# Substitutions in a nanobody against rRNA small subunit methyltransferase H

The target is rRNA small subunit methyltransferase H from Gammaproteobacteria.

Target sequence: MMENYKHTTVLLDEAVNGLNIRPDGIYIDGTFGRGGHSRLILSRLGAEGRLLAIDRDPQAIAVAQTIDDPRFSIVHGPFSQLAEYVGERNLTGKIDGILLESRRLFPAA

Starting nanobody, numbered sequentially along the chain: QLQLVESGGGLVQAGGSMRLSCAASRNIVDYTVGWHRQAPGKQRELVAKIGGTSTDYADSVKGRFTISRDNTKNTVYLQMNSLKVEDTAVYYCAAWEITEFPPYWGQGTQVTVSS

Predicted structure:
Amino acid sequence: MMENYKHTTVLLDEAVNGLNIRPDGIYIDGTFGRGGHSRLILSRLGAEGRLLAIDRDPQAIAVAQTIDDPRFSIVHGPFSQLAEYVGERNLTGKIDGILLESRRLFPAA
Amino acid sequence: QLQLVESGGGLVQAGGSMRLSCAASRNIVDYTVGWHRQAPGKQRELVAKIGGTSTDYADSVKGRFTISRDNTKNTVYLQMNSLKVEDTAVYYCAAWEITEFPPYWGQGTQVTVSS
Repeated sequence: MMENYKHTTVLLDEAVNGLNIRPDGIYIDGTFGRGGHSRLILSRLGAEGRLLAIDRDPQAIAVAQTIDDPRFSIVHGPFSQLAEYVGERNLTGKIDGILLESRRLFPAA
Repeated sequence: QLQLVESGGGLVQAGGSMRLSCAASRNIVDYTVGWHRQAPGKQRELVAKIGGTSTDYADSVKGRFTISRDNTKNTVYLQMNSLKVEDTAVYYCAAWEITEFPPYWGQGTQVTVSS
């Protein structure tokens, strides 16, 4: 249990480091899960930074209620509709990075 | 759609007090509401927020500022005491809820603290 916890922490840092977060950047967490990556991304954002998370699991949406930050929002829905979510928010062409559960980064939408 | 209108700003001497109001165009009970400020040349910063009965404050204003909510009037207040020149800024009201994007913002109200 202790070693598994330590391993999980290292993977979170490595994944978020790969985004090369800029304080005023706009990022997407493709699968919110329990919010580990999202919280780390937010910790590196400044006042003008933004984070949009996505999850289809209603339990993930419930966990997201614990993030009380105007820079953060979450979409309850499938990741496959990312372009629609981005367009609805006038973010097309403005996304600086996308984090996925599989650690594959898509080009900015 | 939700509109937020700030009022109560103006000129005040250091050590003085001032109360800001943020009037919402409809019920905001499900929203977190925050006061933010932006001084010239600085980034906007959260000053205080209130969600339900929970409150939180920036370290620079703890013990001097108090945020409160009157849901029957759809209004959030910021009582600012022991004002300092460093508190000079445009103060903005914002309201947000986790599934909505972007947050709603008011137009801002200027607070100027003179020595």

All structures and binding outcomes here are model predictions, so experiments might show something different.

## Trial 1: P103W

With P103W, predicted binding to the target gets far worse. The binder's Pro103, in CDR3, rests against Pro70 in a target loop. Tryptophan replaces that compact ring with a much larger one, and the variant cannot be placed reliably on the target. The starting design remains the incumbent, the best so far.

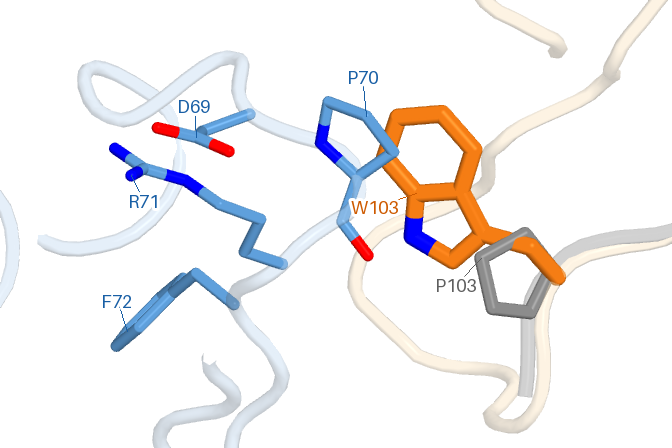
P103W is overlaid on the incumbent's pose near target Asp69, Pro70, Arg71 and Phe72, with the old side chain gray, the new one orange and target residues blue. Here and below, any dashes link polar atoms that lie close in one sampled model; the text follows the consensus of the predictions, so the two can differ.

## Trial 2: P103F

Versus the incumbent, the P103F variant is predicted to be a far weaker binder. Phenylalanine is smaller than tryptophan, yet no dependable complex emerges. An aromatic ring apparently cannot replace proline's fit against target Pro70, or perhaps its restraint on the backbone.

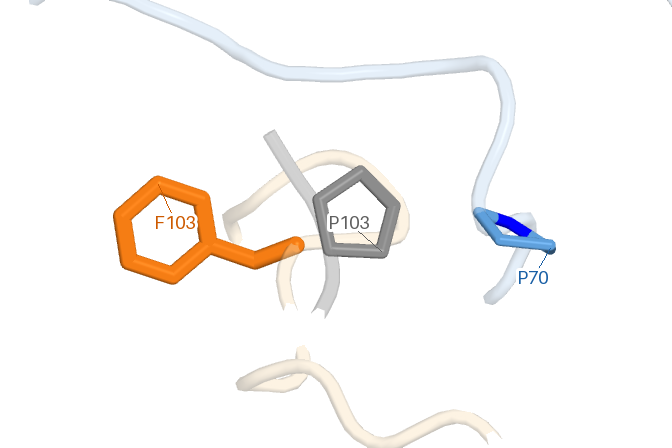
P103F is overlaid on the incumbent's pose beside target Pro70.

## Trial 3: F101I

For F101I, computed binding worsens sharply. The binder's Phe101, in CDR3, lies against Arg50 and Ser73 on the target's strands. Isoleucine is also hydrophobic, but branched rather than flat. The variant's placement is uncertain, so a need for an aromatic face is only an inference.

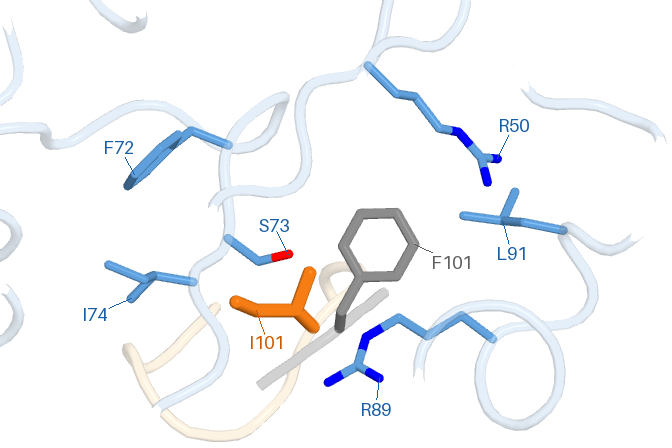
F101I is overlaid on the incumbent's pose among target residues including Arg50, Ser73, Arg89 and Leu91.

## Trial 4: K49R

When it comes to K49R, modelled binding gets worse. The binder's Lys49, in CDR2, sits against target Asp68, forming a salt bridge with its side chain and a hydrogen bond to its backbone. Arginine keeps the charge but yields no trustworthy pose, suggesting that lysine's reach and shape also matter.

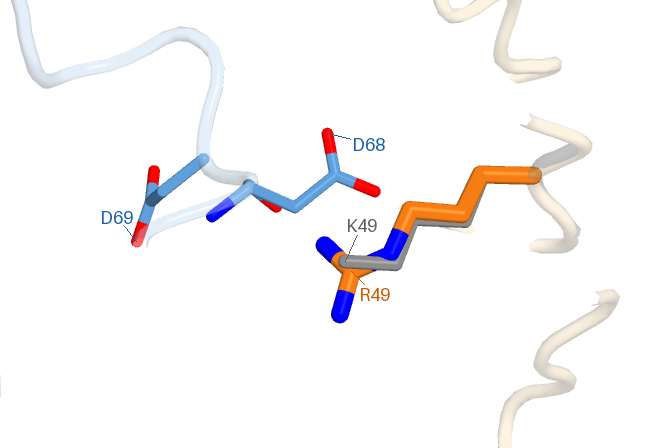
K49R is overlaid on the incumbent's pose near target Asp68 and Asp69.

## Trial 5: T32I

Compared with the incumbent, T32I is expected to bind far more weakly. The binder's Thr32, in CDR1, touches and hydrogen-bonds to target Asp68. Isoleucine is similarly branched but lacks the hydroxyl, which probably makes it a poor neighbor for a carboxylate. Its own contacts cannot be assigned reliably.

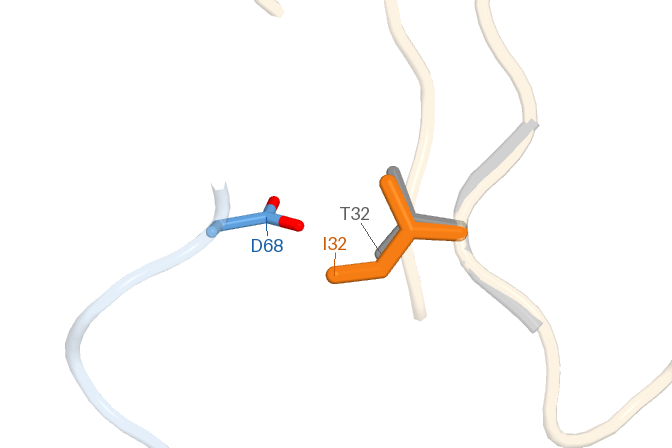
T32I is overlaid on the incumbent's pose beside target Asp68.

## Trial 6: P103R

The predicted consequence of P103R is a large loss of binding. A long, charged chain replaces the ring that meets target Pro70, and the complex becomes uncertain. Aromatic and flexible replacements both fare badly, pointing to something particular about proline.

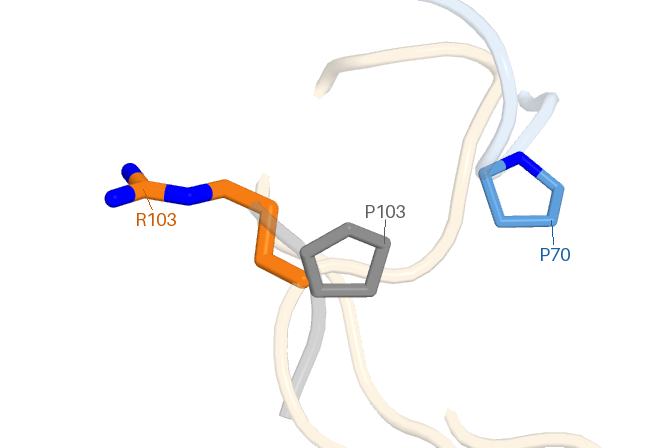
P103R is overlaid on the incumbent's pose next to target Pro70.

## Trial 7: F101D

With F101D, computed binding gets much worse. Aspartate might seem a natural partner for target Arg50, but no convincing arrangement results. As with isoleucine, the likely cost is the broad ring that lies against target Arg50 and Ser73.

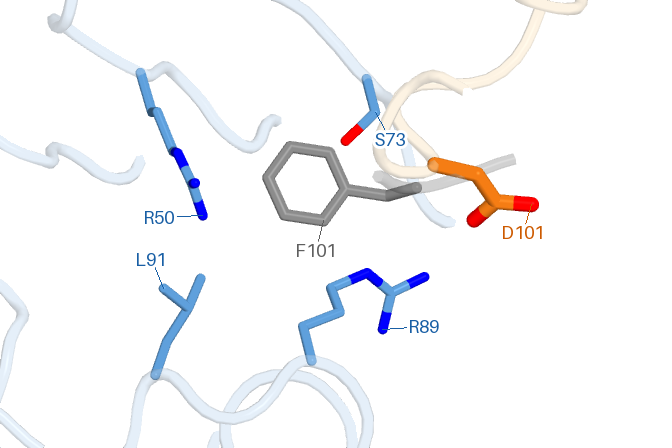
F101D is overlaid on the incumbent's pose near target Arg50, Ser73, Arg89 and Leu91.

## Trial 8: K49H

Against the incumbent, K49H is modelled as a much weaker binder. Histidine is shorter than lysine and mostly uncharged at neutral pH, so it is unlikely to preserve the salt bridge to target Asp68. There is no reliable structure to confirm this.

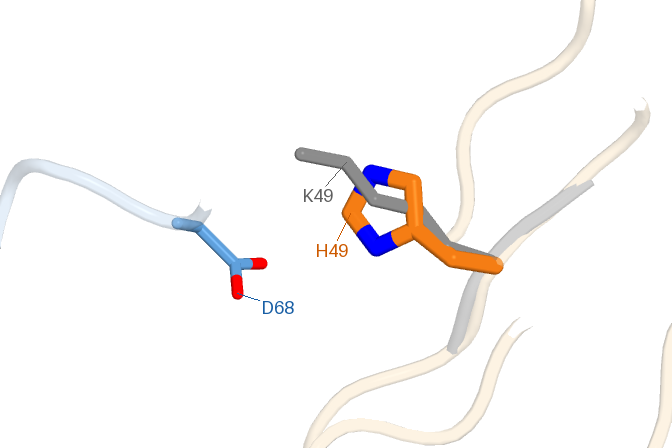
K49H is overlaid on the incumbent's pose beside target Asp68.

## Trial 9: I98K

For I98K, predicted binding worsens. The binder's Ile98, in CDR3, nestles against Ala64 and Gln65 on a target helix and Ile74 on a target strand, and its backbone hydrogen-bonds to that of Ile74. Lysine would bring charge into this partly nonpolar spot, a plausible penalty, although the variant's position is doubtful.

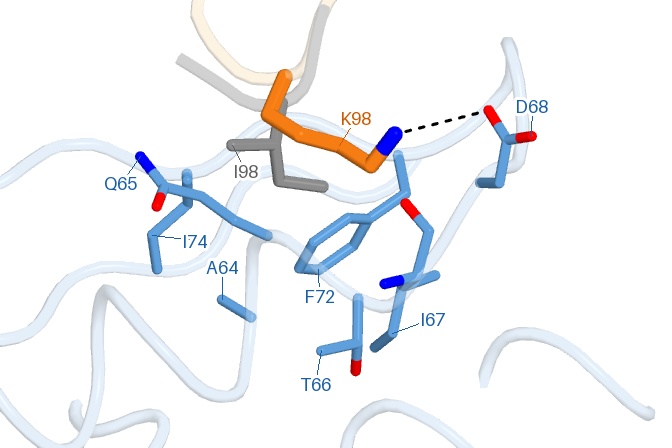
I98K is shown among target residues including Ala64, Gln65, Phe72 and Ile74.

## Trial 10: G51R

When it comes to G51R, predicted binding gets better. The binder's Gly51, in CDR2, has no side chain and makes no consistent contact. Arginine reaches the target helix and hydrogen-bonds to both the side chain and the backbone of Gln65, which probably explains the gain. G51R is carried forward in the new incumbent.

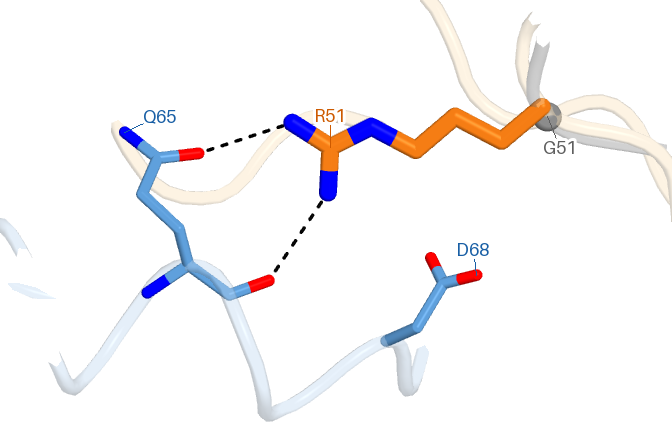
G51R is shown with target Gln65 and Asp68.

## Trial 11: T32R

Versus this incumbent, T32R is expected to be the weaker binder. In place of threonine's hydrogen bond to target Asp68, Arg32 forms a salt bridge there and also hydrogen-bonds to target Gln65.

The binder's other residues change too: Arg51 gains a salt bridge to Asp68 but loses its bond to the Gln65 side chain, and Trp96 loses its hydrogen bond to Asp68. Attractive new contacts seem to cost more here than they add, so Thr32 stays.

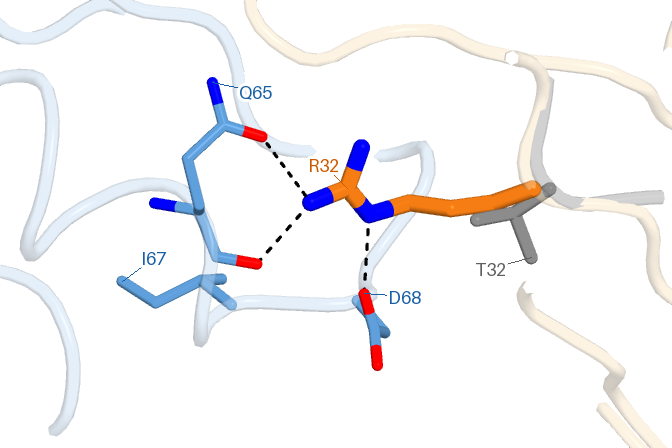
T32R is shown with target Gln65, Ile67 and Asp68.

## Trial 12: W96R

The computed effect of W96R is a steep drop in binding. The binder's Trp96, in CDR3, hydrogen-bonds to target Asp68 and covers the loop from Asp68 to Pro70. Arginine can donate hydrogen bonds too, but gives no credible complex, perhaps because it lacks tryptophan's wide, rigid surface.

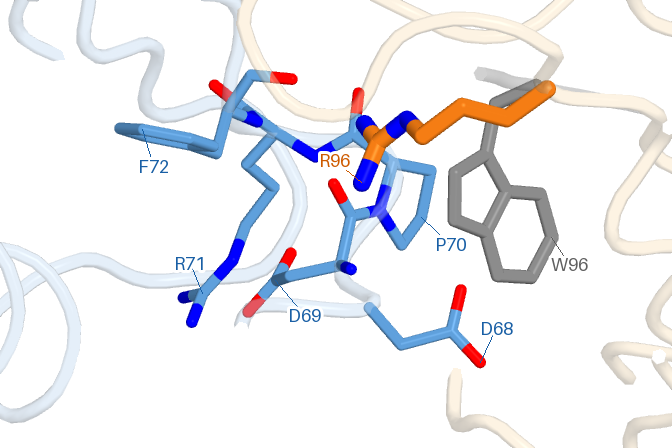
W96R is overlaid on the incumbent's pose near target Asp68 through Phe72.

## Trial 13: P102G

With P102G, modelled binding gets better. At this CDR3 position, proline and glycine alike only graze target Arg50. The difference appears next door, where the binder's Phe101 trades contact with target Ser73 for the hydrophobic Leu52. Glycine's flexibility may let the ring settle more favorably. P102G joins G51R in the incumbent.

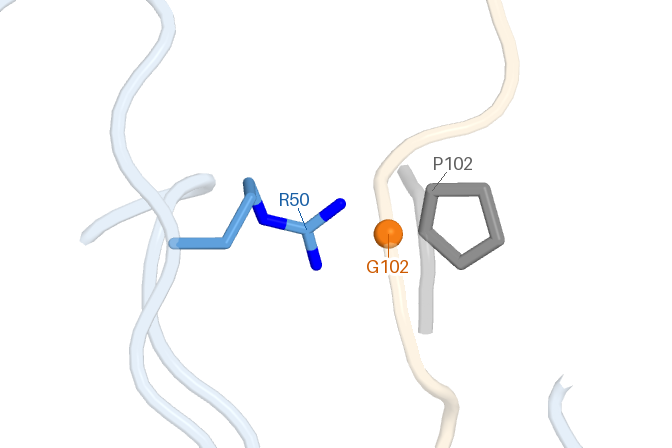
P102G is shown with target Arg50.

## Trial 14: F101W

Compared with the incumbent, F101W is predicted to be the stronger binder. The binder's Phe101 now contacts target Arg50, Leu52, Arg89 and Leu91. Tryptophan keeps these and adds Ile26 and Ser73, while backbone hydrogen bonds form from binder Glu100 to target Ser73 and from binder Gly102 to target Arg50.

The larger ring seems to fill this patch better, consistent with the losses for the smaller isoleucine and aspartate. F101W is carried forward.

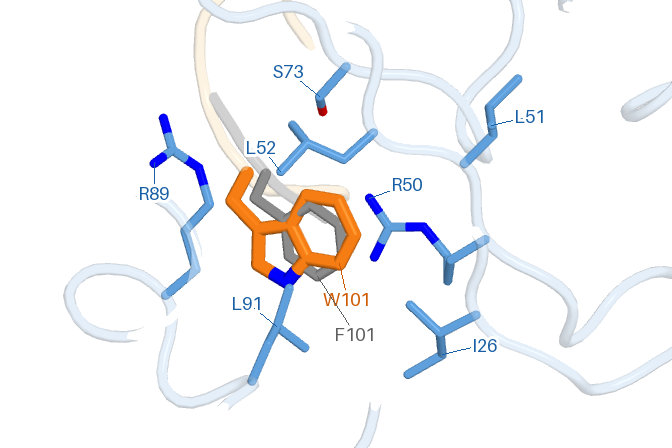
F101W is shown among target residues including Ile26, Arg50, Leu52, Ser73, Arg89 and Leu91.

## Trial 15: P103W

For P103W on the updated incumbent, predicted binding worsens greatly. Trp103 touches target Pro70, as proline does. The binder's Gly102 loses its backbone hydrogen bond to target Arg50, while binder Trp101 gains such a bond and contacts target Leu51. Binder Ile98 also gains a backbone hydrogen bond to target Ser73. These exchanges do not explain so large a loss, and Pro103 stays.

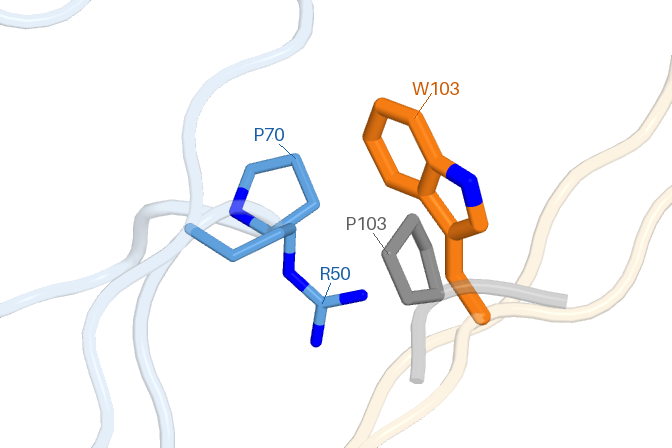
P103W is shown with target Arg50 and Pro70.

## Trial 16: T99L

With T99L, computed binding stays about where it was. The binder's Thr99, in CDR3, only brushes target Ile74 and Arg89. Leucine makes fuller contact with Ile74, but this brings no clear benefit, and the incumbent keeps threonine.

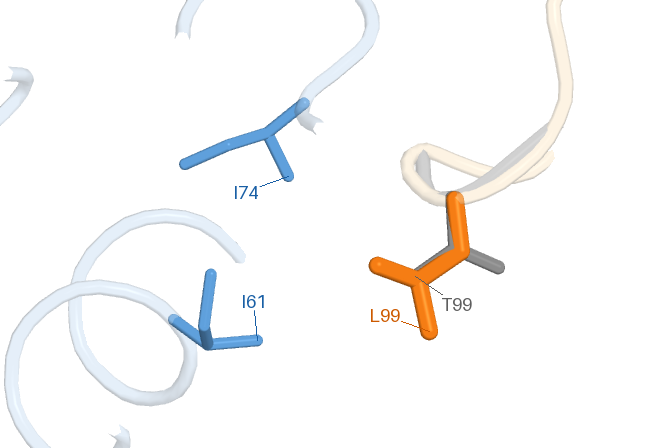
T99L is shown with target Ile61 and Ile74.

## Trial 17: K49Y

Against the incumbent, K49Y is expected to bind far more weakly. Bulky, neutral tyrosine cannot reproduce lysine's salt bridge to target Asp68, and the variant has no well-defined placement. Taken with arginine and histidine, it suggests that this position needs both positive charge and a slender shape.

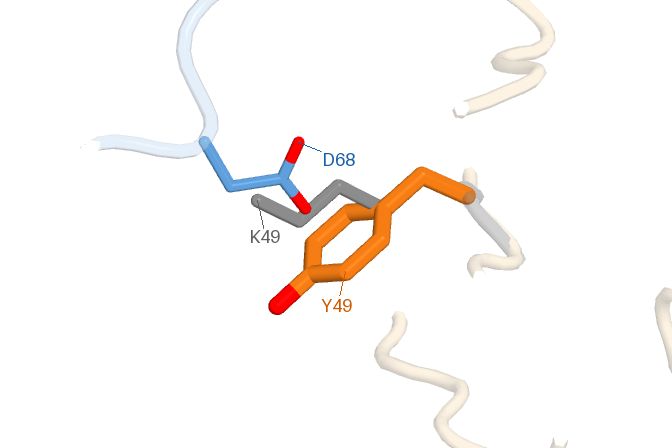
K49Y is overlaid on the incumbent's pose beside target Asp68.

## Trial 18: W96I

For W96I, modelled binding worsens severely. Isoleucine's side chain cannot donate tryptophan's hydrogen bond to target Asp68 and offers less surface to Asp69 and Pro70. The complex is too uncertain to inspect, but both replacements at this position suggest that the indole ring matters.

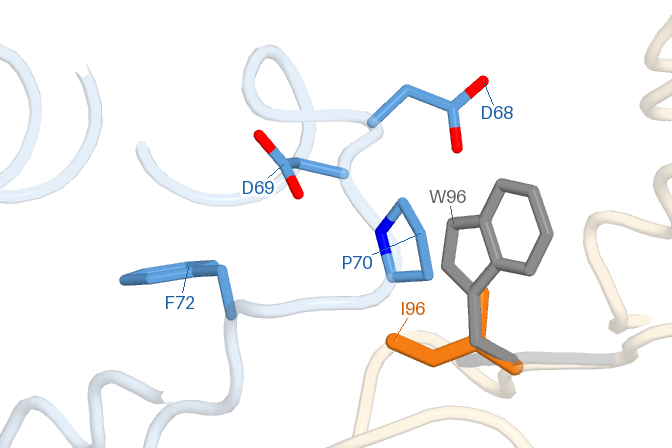
W96I is overlaid on the incumbent's pose near target Asp68, Asp69, Pro70 and Phe72.

## The final design

The best design in the series carries G51R, P102G and F101W. It is predicted to bind far better than the start, with moderate confidence in the modelled interface.

Final sequence: QLQLVESGGGLVQAGGSMRLSCAASRNIVDYTVGWHRQAPGKQRELVAKIRGTSTDYADSVKGRFTISRDNTKNTVYLQMNSLKVEDTAVYYCAAWEITEWGPYWGQGTQVTVSS

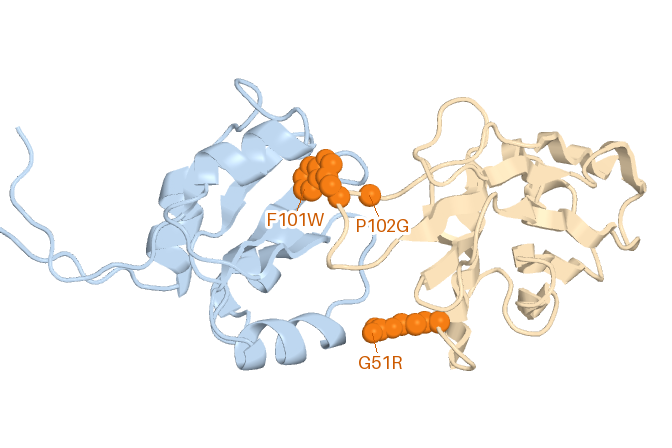
The whole final complex shows the target in pale blue and the binder in pale orange, with side chains that differ from the start as orange spheres.

## What this target wants from a binder

The predictions favor a closely fitted grip on the target loop from Asp68 to Pro70. The binder meets Asp68 with a small hydroxyl-bearing side chain at Thr32, a slender positive one at Lys49 and an aromatic hydrogen-bond donor at Trp96, while its compact Pro103 rests on target Pro70.

Along the target's helices and strands, they favor a long donor at binder Arg51 to reach Gln65, a hydrophobic side chain at binder Ile98 with its backbone paired to Ile74, and a large aromatic at binder Trp101 for the patch around Leu52. Flexible glycine is preferred to proline at binder position 102, and position 99 accepts threonine or leucine.

The predictions argue against bulk at binder position 103, lysine at 98, smaller nonaromatic side chains at 101, and disturbing the partners of target Asp68, even with a substitution that keeps the charge or adds a salt bridge.